Q: The target is a peptide-methionine (R)-S-oxide reductase from Ascomycota, with this sequence: MAFPIKKSPEEWKRILCPDRYKILRKKNTEPPGSGEYDSHYPLYGFYICAGCKFPLYKAETKFKSGCGWPSFYQSIENSVKRIPDLSGGRIRTEIVCSQCGGHLGHVFKGEGFNVPTDERHCVNSLSILYKNIKD

The starting binder is a nanobody, numbered sequentially along its chain: QVQLVETGGGLVQPGGSLKLSCAASGSISSLASIGWYRQAPGKQRELVATMYLRNKIISEDSVKGRFTISRDNAKNTVYLQMNSLKPEDTAVYYCNAEDSDVDSGEYWGQGTQVTVSS

The predicted pose of the binder on its target:
Amino acid sequence: MAFPIKKSPEEWKRILCPDRYKILRKKNTEPPGSGEYDSHYPLYGFYICAGCKFPLYKAETKFKSGCGWPSFYQSIENSVKRIPDLSGGRIRTEIVCSQCGGHLGHVFKGEGFNVPTDERHCVNSLSILYKNIKD
Amino acid sequence: QVQLVETGGGLVQPGGSLKLSCAASGSISSLASIGWYRQAPGKQRELVATMYLRNKIISEDSVKGRFTISRDNAKNTVYLQMNSLKPEDTAVYYCNAEDSDVDSGEYWGQGTQVTVSS
């Protein structure tokens, strides 16, 4: 899949700390409950891609799932792309930043959470940065 | 380094219009976003509208439909067209830009005063 922002692995390593590089570029997953944003529920603001700073999720779409990772029920329009993921012998849907292809996590459907959509975007904290709209 | 210079502020009656300009210069090719914040007296500075790559716009709900952010790439200038102005829009308006680097420089202009009163 082609993305508008293309950087070499060396360029990404200069921009990203090692932990973020492993998540965004090598598709690792942070340990559950370990992320800065796992227990983070601001009233306002949004989350941007930690790789390219494109806006991904509004704060009001973040919800408590109990899964150990930041969970959102809806992305900002056209900000996230979905990719079939057959790794690990199961079918999941990977989600990536639409601009740089940075790995965010996976999206799940039909889980019965009390949210407006039938979806949970399960996102690594290391893939995102919080932007407060009030300073 | 990036320099941001705002112009276009002033005094206007309720229902009036103003157009703010932010001229950007310096190392601007790596900017991830450029846009506008405002700070009213005694309040926190808040986002008004910011333009990201591929013209993705994030704006405050109270200004949607009244304020339009746009860009002139030839002049490296970002505009905020403000229509149907209200007394609540009175604030200092700041141009803001953010570099795409993770350790990024965030850049601010000097601010321009917008006053909406009869």

Where do they meet?

A: All structures and binding effects here are predictions, not measurements. The site centers on the target's F46, in a strand, and its loop residues C52, K53, F54 and P55. The binder's CDR2 covers this patch, while CDR3 reaches the target's K53, K131 and helical I15. The binder's framework makes backbone hydrogen bonds to the target's I133 and D135.

Q: The first trial is D103M, in the binder's CDR3, where the aspartate has no lasting contact with the target. What happens?

A: It is expected to help, so this design becomes the template, the best so far and the basis for the next trial. The methionine grazes the target's I15, a nonpolar neighbor that probably suits it better than it suits a carboxylate.

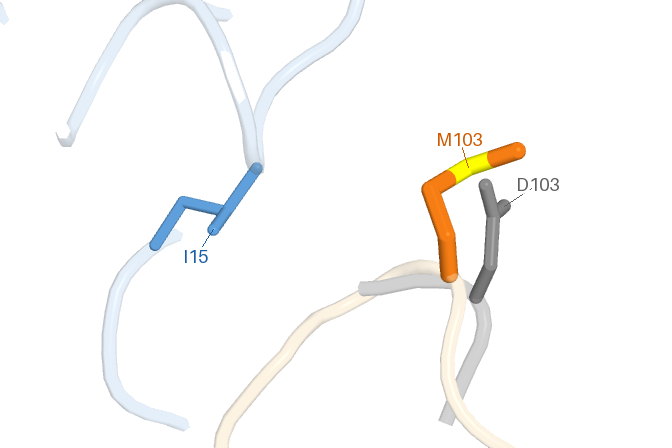
D103M is shown near the target's I15, with the old side chain gray, the new one orange and target residues blue. Dashes in these pictures mark polar contacts in a single prediction; the description keeps to bonds found in a majority of the models.

Q: In CDR2, Y52 rests against the target's F46, K53, F54 and P55. What does Y52R do?

A: That is expected to hurt badly, and the binder can no longer be placed reliably. Arginine likely fails to replace the ring's packing, and it brings positive charge toward the target's lysines.

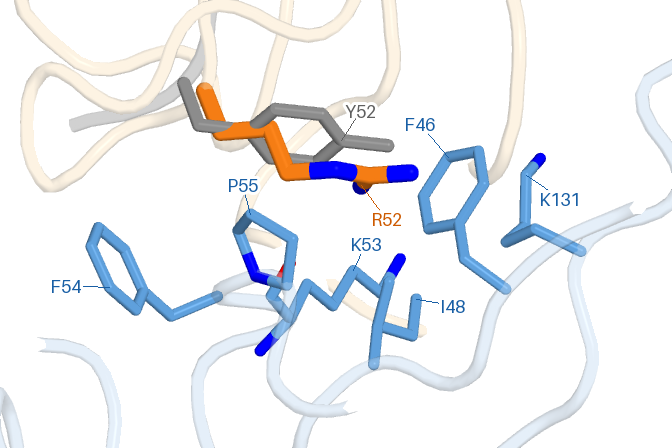
Y52R is overlaid on the earlier pose, among the target's F46, K53, F54 and P55.

Q: Also in CDR2, I58 lies against the target's F46 and P55. How does I58V fare?

A: It is expected to hurt a great deal. Valine keeps both partners, and the binder's M103 settles onto the target's I15, but backbone hydrogen bonds from the binder's R45 to D135 and D99 to K53 are lost. The shorter side chain may fill the patch less well.

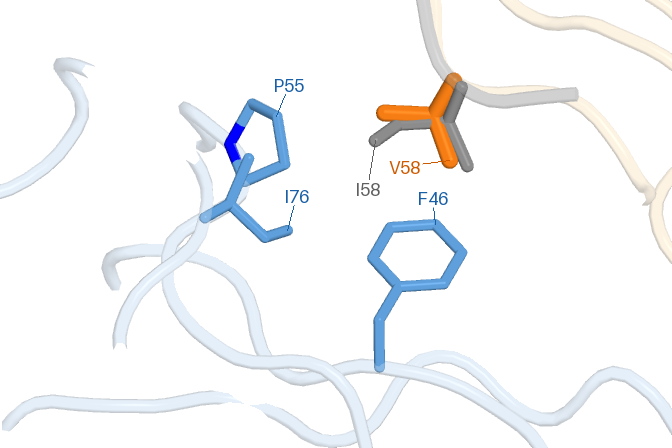
I58V appears beside the target's F46, P55 and I76.

Q: What about Y52D/I58F, which changes both binder residues covering the target's F46 and P55?

A: The pair is expected to hurt severely, leaving no dependable pose. A carboxylate on a nonpolar patch or crowding by phenylalanine could be responsible, but their effects cannot be separated.

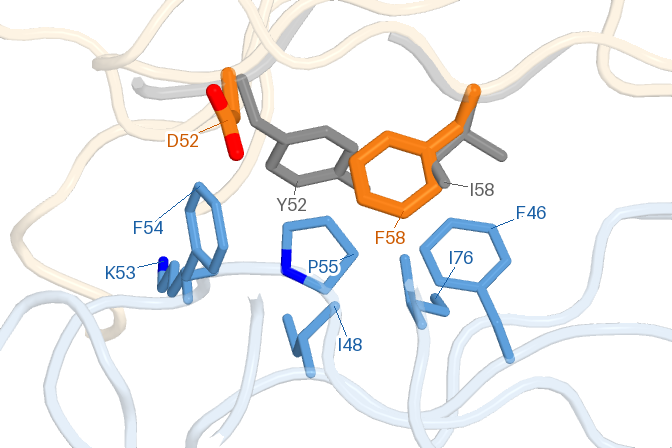
Y52D/I58F is overlaid on the earlier pose, by the target's F46, F54 and P55.

Q: In CDR3, D99 bonds through its backbone to the target's K53, which V102 just brushes. What comes of D99Q/V102H?

A: This is expected to hurt greatly. Both new residues make backbone hydrogen bonds to K53, but the binder shifts and its A32 loses contact with that lysine. The altered loop may fit only at the expense of packing elsewhere.

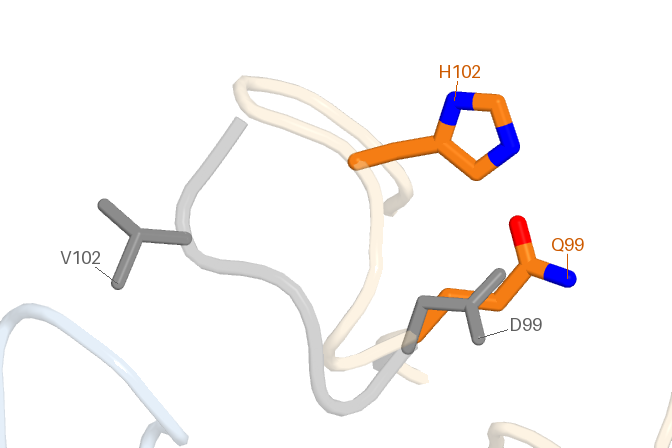
D99Q/V102H is shown with the old binder laid onto the new pose.

Q: And Y52I, replacing the ring that meets the target's F46, K53, F54 and P55 with a branched hydrocarbon?

A: It is expected to hurt badly, with no trustworthy placement. Being hydrophobic is apparently insufficient here, so tyrosine's reach or flat shape probably matters.

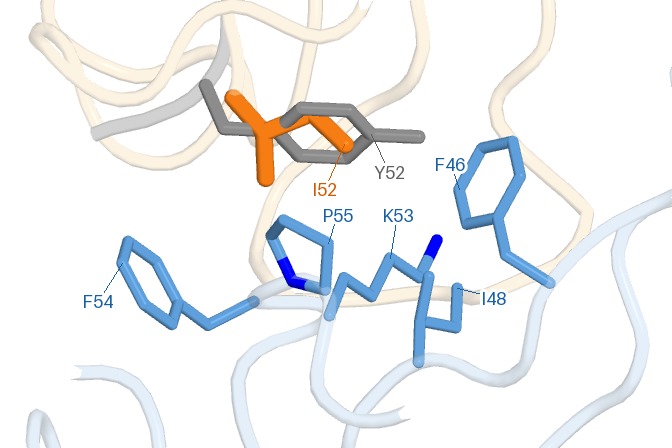
Y52I is overlaid on the earlier pose, facing the target's F46, K53, F54 and P55.

Q: A32 in CDR1 sits against the target's K53, and D101 in CDR3 grazes its I15. What does A32V/D101E do?

A: Together they are expected to hurt considerably. Valine still meets K53, and glutamate gains a salt bridge to the target's K7, so the contacts do not explain the loss.

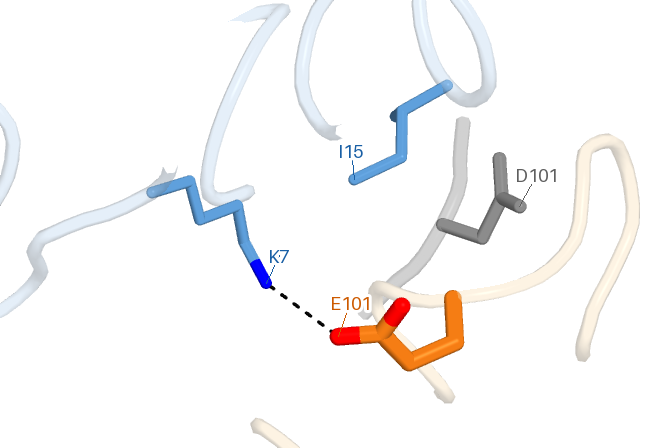
D101E appears with the target's K7 and I15.

Q: The binder's L53, in CDR2, leans on the target's I5. How about L53R?

A: This one is expected to help and joins the template. Arginine keeps I5, reaches the target's F54 and hydrogen-bonds to the backbone of C52. Its long stem likely preserves the packing while its tip adds a polar anchor. Elsewhere, the binder's E46 and M103 settle against the target's K134 and I15, respectively.

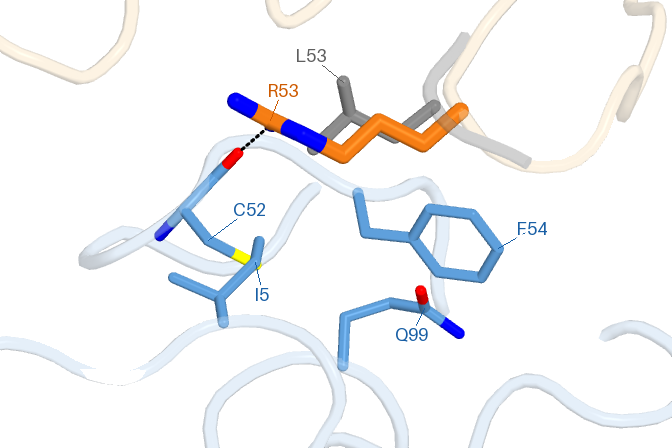
L53R is shown among the target's I5, C52, F54 and Q99.

Q: With R53 in place, I58 still touches the target's F46 and P55. What does I58V do now?

A: Again it is expected to hurt greatly, although valine retains both partners. The repeat suggests that how fully this space is filled matters, down to a single carbon.

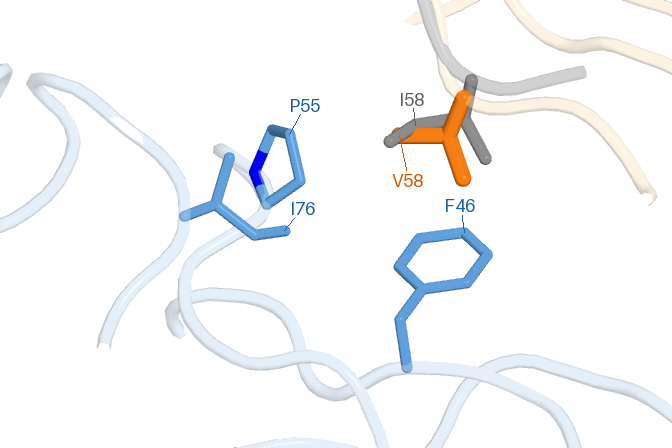
I58V is drawn against the target's F46, P55 and I76.

Q: A32R/I58V pairs that substitution with a change to the alanine lying on the target's K53. What is predicted?

A: It is expected to hurt badly, and no clear pose emerges. Arginine could crowd or repel K53, but I58V is damaging alone, so arginine's share is unknown.

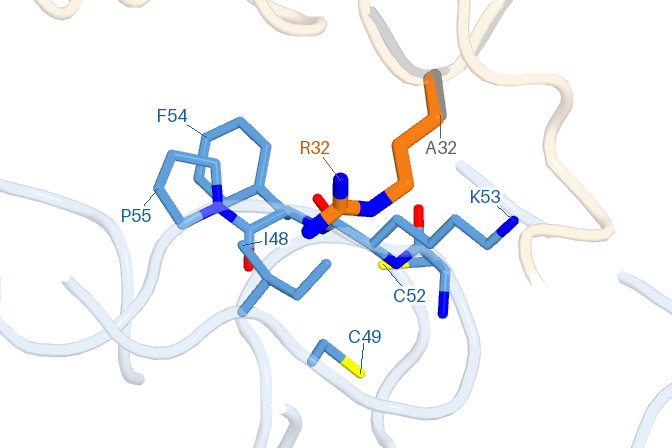
A32R is overlaid on the earlier pose, near the target's I48, C52 and K53.

Q: In the current template, D101 forms a salt bridge with the target's K7. What follows from D101Y?

A: Tyrosine is expected to hurt a lot, leaving the binder's position uncertain. Losing the charge pair is a plausible cause, as is the added bulk.

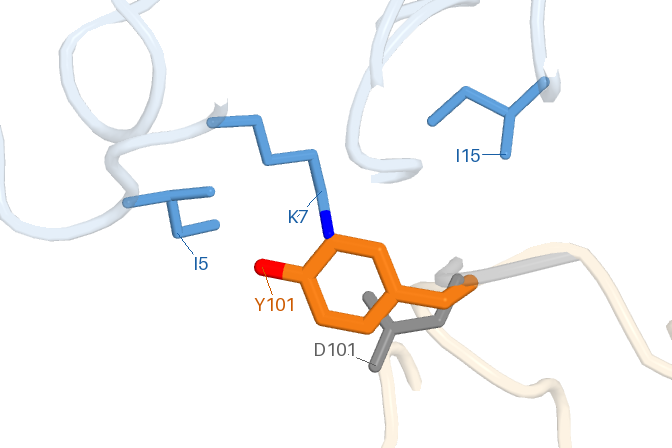
D101Y is overlaid on the earlier pose, beside the target's I5, K7 and I15.

Q: And D101K, at that same aspartate paired with the target's K7?

A: It too is expected to hurt greatly. Lysine only skims the target's I15, and the bridge is gone. A positive side chain is probably unwelcome beside K7.

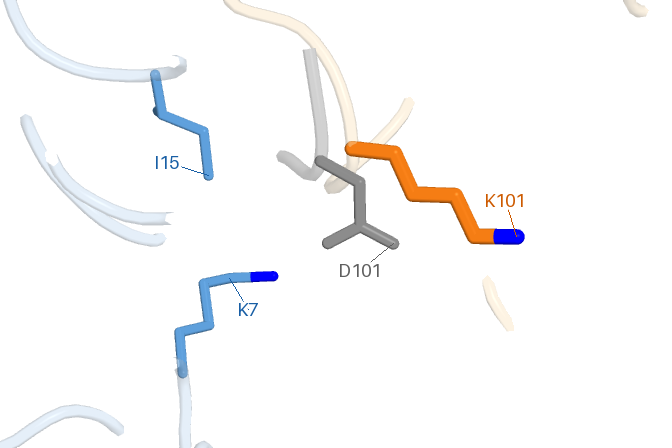
D101K appears near the target's K7 and I15.

Q: The binder's D99 has its backbone bond to the target's K53, and S100 nestles against C52. What about D99S/S100K?

A: The combination is expected to hurt severely and gives no reliable pose. Lysine may be too large for serine's place, though losing the aspartate could also matter.

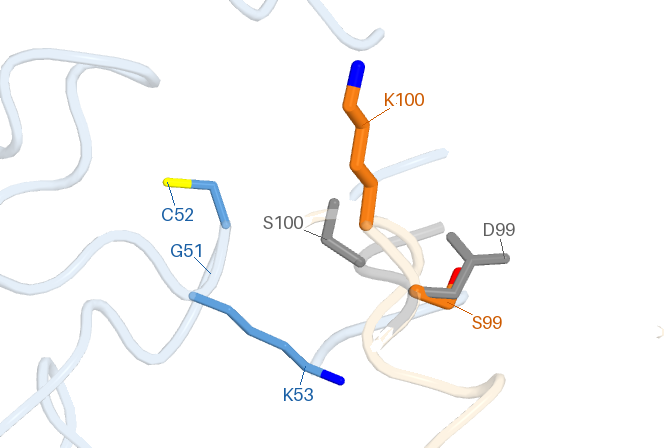
D99S/S100K is overlaid on the earlier pose, along the target's G51, C52 and K53.

Q: K56 in CDR2 contacts the target's F54 and I76 and hydrogen-bonds to the backbone of E77. How does K56L fare?

A: Leucine is expected to help, and the template takes it on. It gives up the hydrogen bond, keeps F54 and I76, and adds the target's P55. This surface seems to reward nonpolar packing more than a polar link at its edge.

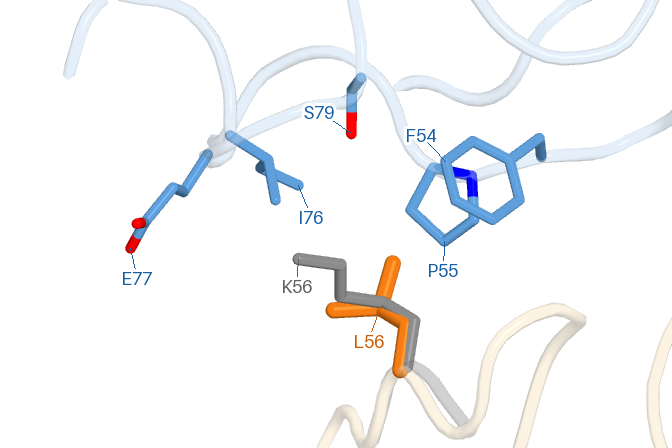
K56L is shown with the target's F54, P55, I76 and E77.

Q: R54 in CDR2 rests on the target's Q99, and S104 in CDR3 lightly touches its K53. What does R54A/S104D do?

A: The pair is expected to help, and both enter the template. Alanine lies against the target's F54, while aspartate has no persistent contact. The binder's S100 regains its packing on C52, and D99 loses its backbone bond to K53. A less positive binder may suit this lysine-rich site, but neither substitution can be credited alone.

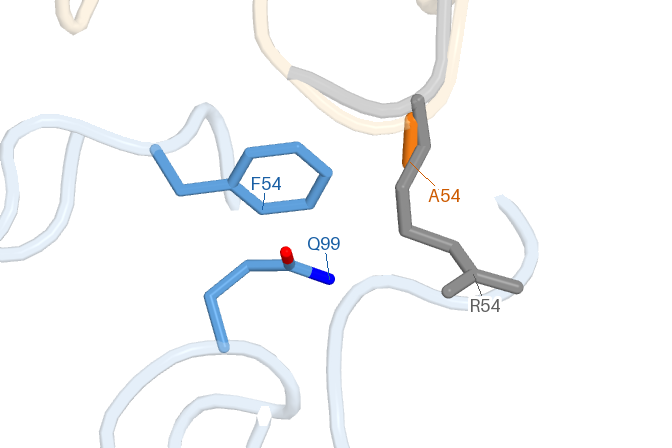
R54A appears beside the target's F54 and Q99.

Q: The binder's Y52 now covers the target's F46, F54 and P55, and E98 in CDR3 forms a salt bridge with K131. What of Y52T/E98N?

A: That is expected to hurt badly, with no dependable placement. It removes both a ring and a charge pair, and either loss could contribute.

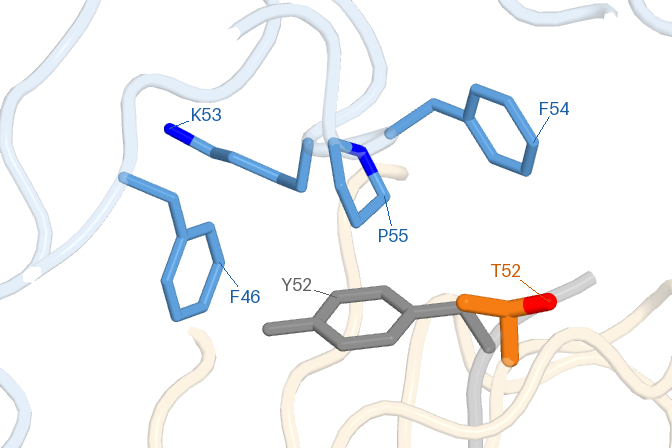
Y52T is overlaid on the earlier pose, by the target's F46, K53, F54 and P55.

Q: Y52L/I58L puts leucine at both binder positions over the target's F46 and P55. What happens?

A: The two are expected to hurt greatly, and the pose becomes uncertain. Both positions remain hydrophobic, which again suggests that shape matters on this patch.

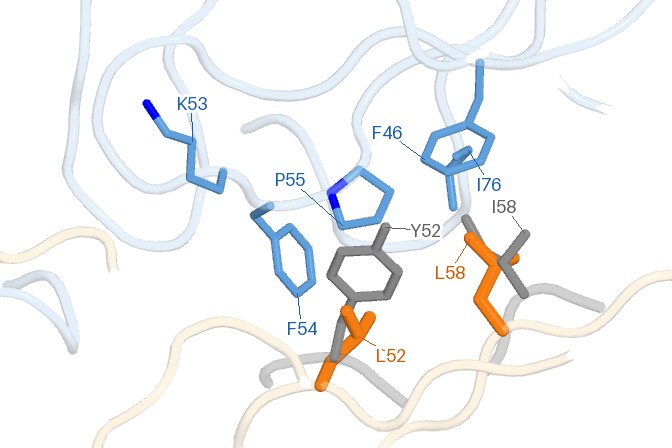
Y52L/I58L is drawn with the target's F46, F54, P55 and I76.

Q: The binder's L56 lies across the target's F54, P55 and I76. What does L56R do?

A: It is expected to hurt, though less than the other setbacks, so leucine stays. Arginine keeps F54 and hydrogen-bonds to the target's S79 and the backbone of E77, but lets go of P55 and I76. The binder's A54 also loses the target's F54. As with lysine here, polar bonds seem a poor trade for packing.

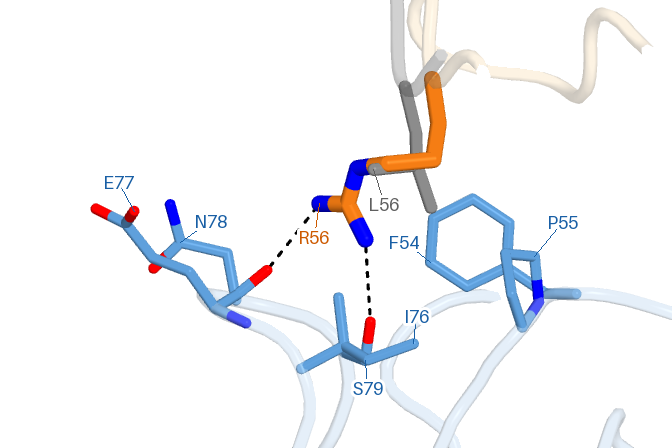
L56R is shown among the target's F54, P55, I76, E77 and S79.

Q: Which design comes out best overall?

A: The one carrying L53R/R54A/K56L/D103M/S104D, which has a confidently modelled interface and is predicted to bind far better than the start. Its sequence is: QVQLVETGGGLVQPGGSLKLSCAASGSISSLASIGWYRQAPGKQRELVATMYRANLIISEDSVKGRFTISRDNAKNTVYLQMNSLKPEDTAVYYCNAEDSDVMDGEYWGQGTQVTVSS

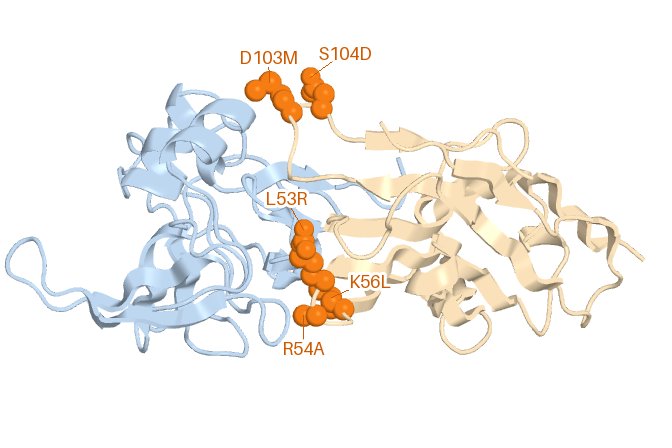
The whole final complex shows the target in pale blue and the binder in pale orange, with side chains that differ from the start as orange spheres.

Q: What does this target want from a binder?

A: The predictions favor a closely fitted, largely nonpolar CDR2 surface over the target's F46, F54, P55 and I76. That means tyrosine at binder position 52, isoleucine rather than valine at 58, and leucine rather than lysine or arginine at 56. Arginine suits position 53, where it spans the target's I5 and F54, and methionine at 103 reaches its I15.

Around that core, they favor acidic binder residues facing the target's lysines: D101 with K7, E98 and E106 with K131, and framework E60 with K134. The binder's L47 also holds a backbone pairing with the target's I133. Small residues at binder positions 32, 54 and 100 fit against the target's loop from C52 to F54, although those positions change only in paired trials.

The predictions argue against replacing the binder's Y52, shortening I58, or putting an aromatic or positive residue at 101. They also show that a new hydrogen bond or salt bridge does not by itself make a design better.